# Substitutions in a minibinder against a Weissella DUF6176 family protein

The starting design is a 64-residue minibinder that lays two helices against a DUF6176 family protein from Weissella.

Target sequence, possibly one domain of the protein: MHTELTKFYIRPGKEARVHDWMSFLSEHLSEVSLTLPAEHIFIESVFYEEQAEKPCLYWFTVETNGGRDVEKSPDWIDKEHIAYWNECIDNSREPINLTALMTCFAPRVKENMSTQPNLKHSVHIND

Starting binder: NFSNRSPEERERLRARAERQYADGQREYRETAARAAGGPTEDDDDLLLMYTFARNLAEEMLAEL

The binder's first helix sits by target E31, L34 and D75. Its second runs from target M1 and T64, across P37, H40 and F42, to S30 on one side and P117 on the other. All structures and binding effects here are computed, not measured. Each variant is made from, and compared with, the best design so far, called the template.

## Q20 to D, D42 to T

The first variant takes Q to D at position 20 and D to T at position 42, and is predicted to bind more loosely. Binder Q20 rests on target L34 and P37, whereas aspartate only grazes L34 and probably suits this nonpolar patch poorly. Binder T42 keeps the hydrogen bond to target N65. The binder also shifts, its N55 leaving target T115 and P117.

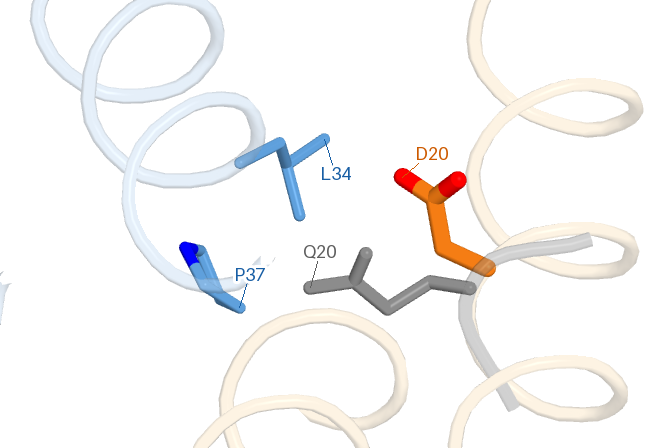
Binder Q20 to D near target L34 and P37, with the old side chain gray, the new one orange and target residues blue. These views use one predicted model apiece and draw its polar contacts as dashes; the text counts only contacts that most of the models share.

## R16 to K

With R to K at position 16, predicted affinity falls sharply. Lysine keeps the salt bridge to target D75 and the packing on L34, while its backbone hydrogen bond moves from target L34 to E31. Charge alone seems insufficient, and arginine's longer reach and flat guanidinium group may matter.

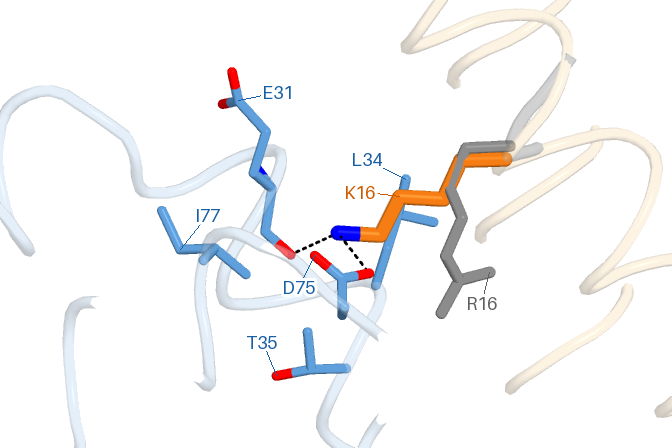
Binder R16 to K among target E31, L34 and D75.

## E58 to L

E to L at position 58 leaves modelled binding about unchanged. The second-helix glutamate only brushes target Q116 and P117, while leucine settles on L119. That gain may be offset elsewhere, as binder Q20 leaves target L34 and binder E9 nears the like-charged target E31.

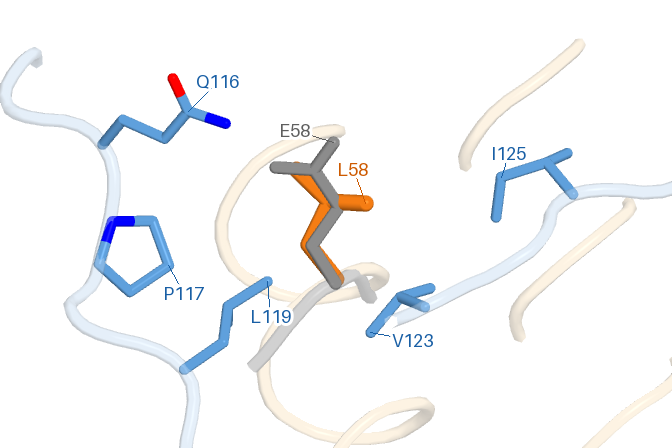
Binder E58 to L near target Q116, P117 and L119.

## R16 to Y, F52 to Y, E59 to F

Combining R to Y at position 16, F to Y at position 52 and E to F at position 59 gives a much looser predicted binder. It has no reliable placement, so new contacts cannot be read. Tyrosine cannot replace the arginine's salt bridge to target D75, a plausible cost, since binder F52 and E59 had little contact to lose.

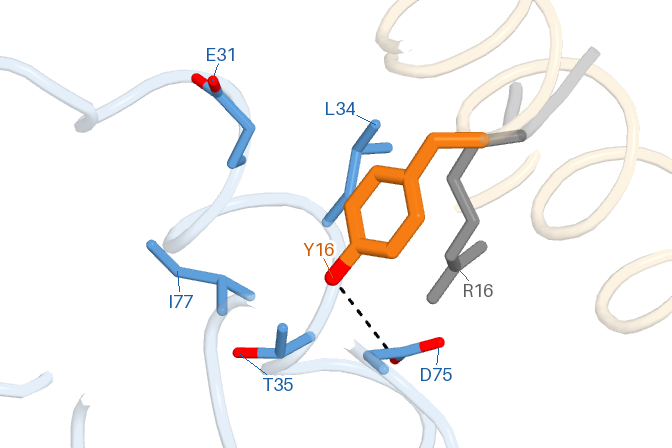
Binder R16 to Y near target E31, L34 and D75.

## N4 to D, E58 to L

The binder receives N to D at position 4 and E to L at position 58, and its predicted affinity rises. Binder L58 now covers target P117 and V123, a suitably nonpolar surface, while loop position 4 makes no lasting contact before or after. Leucine alone was neutral, so the contacts do not fully explain the gain. Both substitutions enter the template.

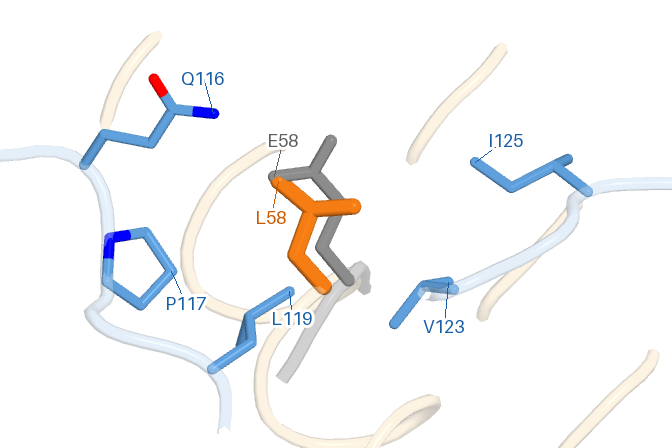
Binder E58 to L near target P117, L119 and V123.

## Q20 to W, D45 to L

Q to W at position 20 with D to L at position 45 greatly diminishes modelled binding and leaves the placement uncertain. In the template, binder D45 hydrogen-bonds to the backbone of target M1 and pairs with K110, and a leucine side chain can do neither. Tryptophan may also crowd target L34 and P37.

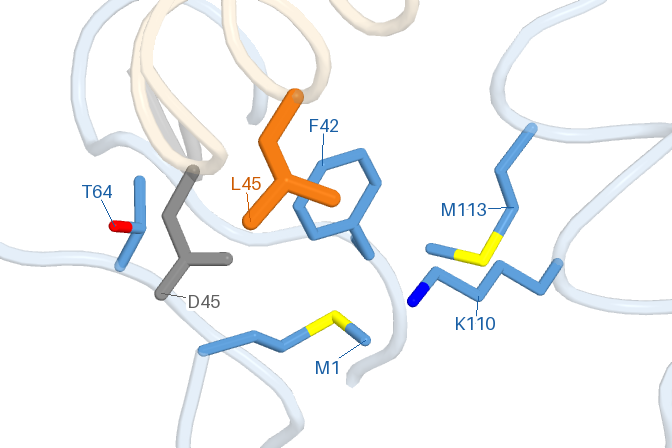
Binder D45 to L near target M1, T64 and K110.

## R16 to L, N55 to M, M60 to D

This variant carries R to L at position 16, N to M at position 55 and M to D at position 60, and is expected to bind far more loosely. It sits differently on the target. Binder L16 touches target D75 without a salt bridge, and binder M55 loses asparagine's hydrogen bond to the target T115 backbone. Binder D60 trades packing on target S30 and L34 for a hydrogen bond to S30. Any of these could contribute.

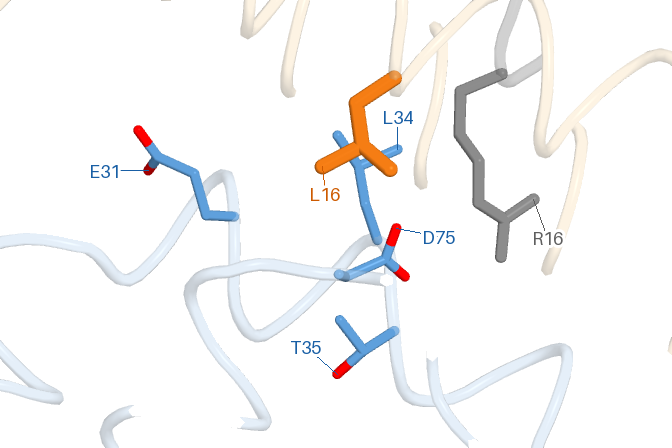
Binder R16 to L among target E31, L34 and D75.

## Q20 to V

Through Q to V at position 20, predicted affinity rises. Valine keeps the contact with target L34 and gives up P37. The gain probably comes from setting a compact, nonpolar side chain against the leucine in place of a flexible, polar one. The template now includes V20.

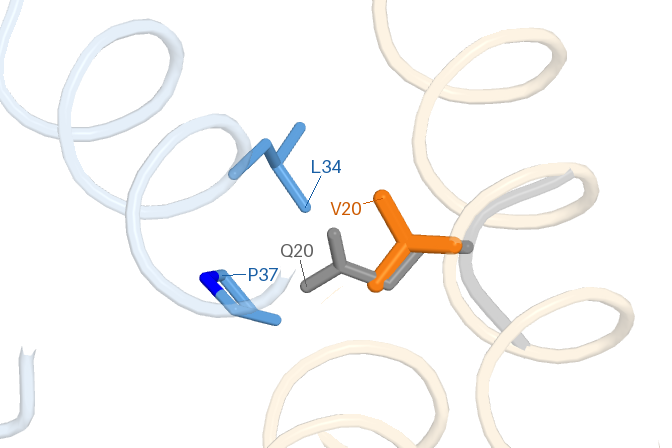
Binder Q20 to V beside target L34 and P37.

## N1 to S

N to S at position 1 preserves modelled binding. Neither residue at the binder's tip holds on to the target, and the template stays as it is.

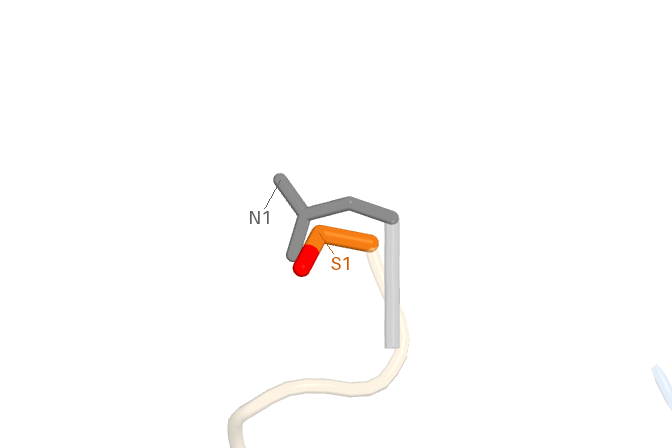
Binder N1 to S, with no target residue close enough to draw.

## E18 to R, E59 to D

With E to R at position 18 and E to D at position 59, the variant is predicted to be about as tight as the template. Position 18 loses only a glancing contact with target H124, and binder D59 still leans on target P117. Binder R16 also loses its hydrogen bond to the target L34 backbone, suggesting that this bond is dispensable. Neither substitution is kept.

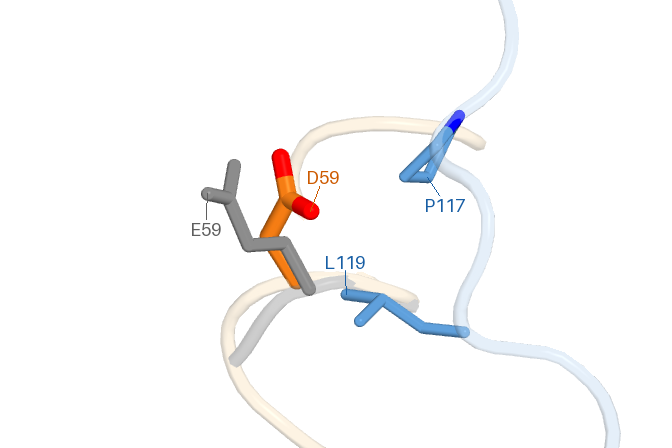
Binder E59 to D near target P117 and L119.

## A17 to V, V20 to I, T51 to E

After A to V at position 17, V to I at position 20 and T to E at position 51, predicted affinity drops steeply. No dependable binding arrangement emerges. The first two add bulk beside target L34, and the third puts a charge where threonine rests on target S114, but their effects cannot be separated.

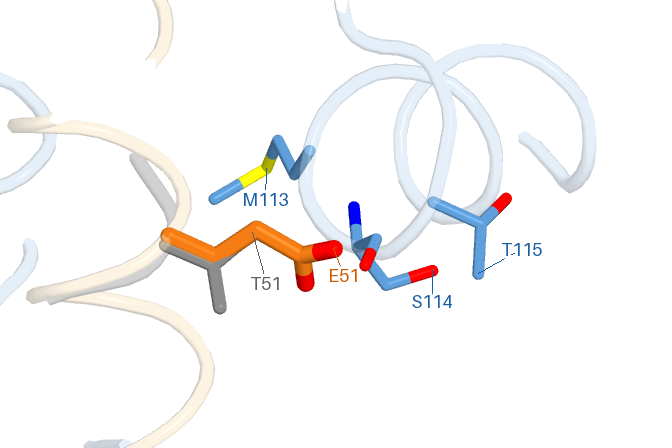
Binder T51 to E near target M113, S114 and T115.

## F2 to L, Y21 to W, A53 to I

F to L at position 2, Y to W at position 21 and A to I at position 53 strongly diminish computed binding. Binder L2 largely withdraws from target S30, while binder W21 and I53 keep their target partners, I125 and P37. Binder V20 slides from target L34 to P37, and binder R16 loses its packing on target D75. Isoleucine may be too bulky against the proline, displacing the neighboring helix.

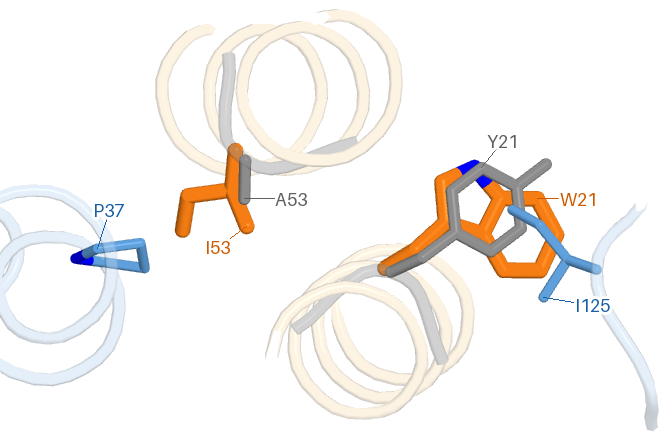
Binder Y21 to W and A53 to I by target I125 and P37.

## Y21 to W, L58 to T

Pairing Y to W at position 21 with L to T at position 58 gives a predicted binder on a par with the template. Binder W21 leaves target I125, and position 58 moves from target V123 to L119. This edge of the interface appears tolerant, though neither substitution is retained.

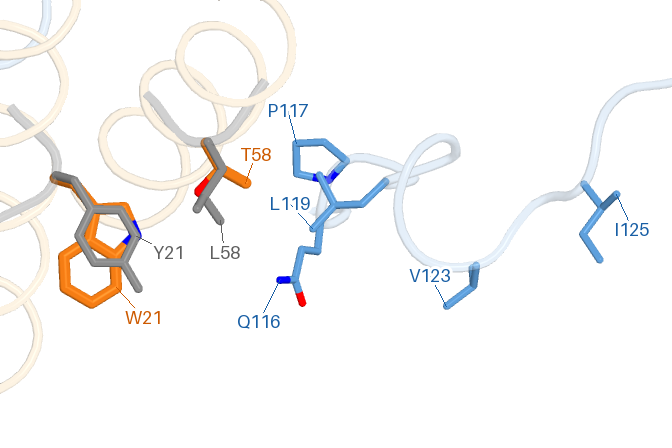
Binder Y21 to W and L58 to T near target L119, V123 and I125.

## V20 to I, L58 to M

With V to I at position 20 and L to M at position 58, predicted affinity falls a long way. Binder I20 reaches target P37 as well as L34, and binder M58 exchanges target V123 for L119 and I125. Binder D45 and L56 lose their packing on target T64 and S33, respectively. These modest changes do not explain so large a loss.

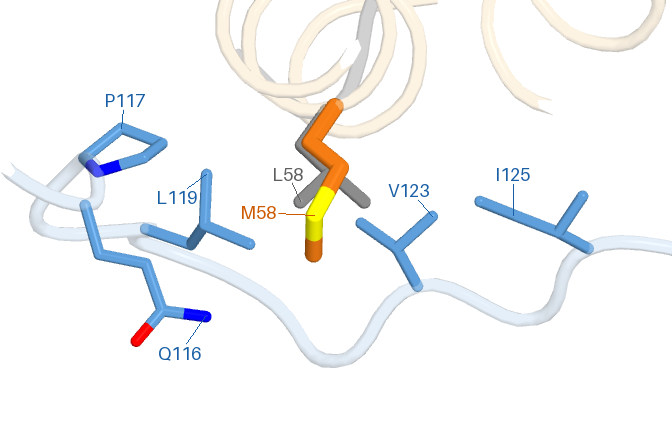
Binder L58 to M near target L119, V123 and I125.

## F2 to L, R19 to E, M60 to I

F to L at position 2, R to E at position 19 and M to I at position 60 enhance modelled binding. Binder L2 only skims target S30, binder E19 drops arginine's faint contact with target D75, and binder I60 packs on target S30 and L34 as methionine did. Binder R5, R12 and A17 gain contacts with the target's E27 backbone, W76 and L34, respectively, so the first helix and its leading loop may sit better. All three substitutions join the template, with no single one credited.

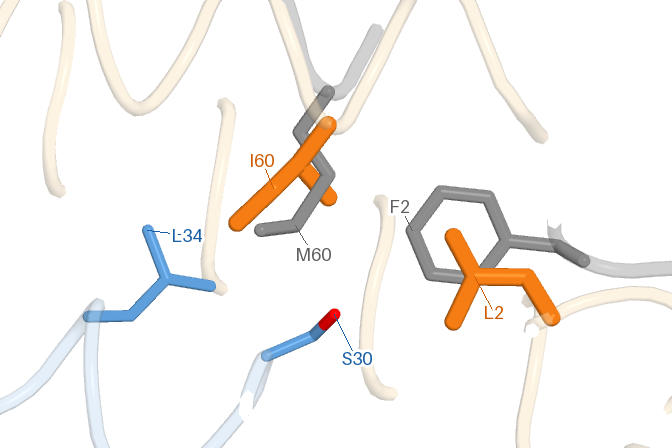
Binder M60 to I and F2 to L near target S30 and L34.

## L13 to M, Y50 to D

The variant with L to M at position 13 and Y to D at position 50 is a looser predicted binder. Binder M13 retains the packing on target S30 and E31, but the short D50 loses tyrosine's hydrogen bond to target H40, the likelier cause.

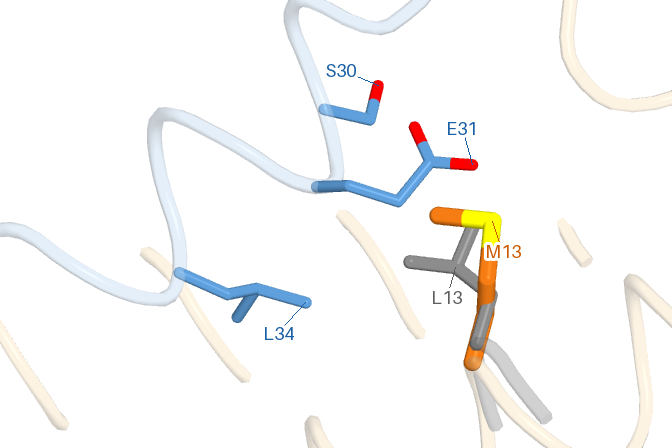
Binder L13 to M near target S30, E31 and L34.

## M49 to W, E59 to V

On changing M to W at position 49 and E to V at position 59, predicted affinity falls heavily. Binder W49 keeps methionine's contacts with target P37, H40, I41 and F42 and adds a hydrogen bond to T64, while binder V59 stays on target P117. However, binder D45 loses its salt bridge to target K110 and binder L48 leaves target F42, suggesting that the large ring pushes its neighbors aside.

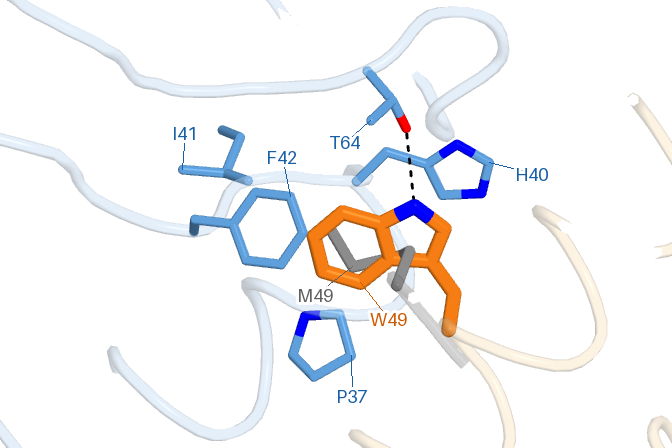
Binder M49 to W among target P37, H40, I41, F42 and T64.

## The final design and what the target wants

The best design carries L2, D4, E19, V20, L58 and I60. It has a confidently modelled interface and is predicted to bind far better than the start.

Final binder: NLSDRSPEERERLRARAEEVYADGQREYRETAARAAGGPTEDDDDLLLMYTFARNLALEILAEL

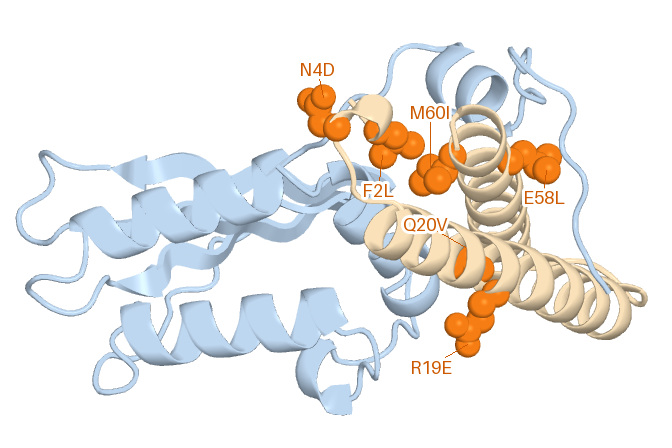
The final complex, with the target pale blue, the binder pale orange and side chains that differ from the start as orange spheres.

The predictions favor nonpolar side chains of modest size at the center: binder V20, L56 and I60 around target L34, A53 against target P37, and L48 and M49 over target F42. Binder L58 and L61 extend this surface toward target V123, where there seems to be more latitude.

Around that core, the favored designs keep specific polar pairs: binder R16 with target D75, binder D45 with target M1 and K110, binder Y50 with target H40, and binder N55 with the target T115 backbone. The clearest single-substitution evidence supports valine over glutamine at position 20 and arginine over lysine at position 16. The predictions argue against breaking these polar pairs or enlarging binder V20, M49 or A53, although most of those cautions come from combined substitutions.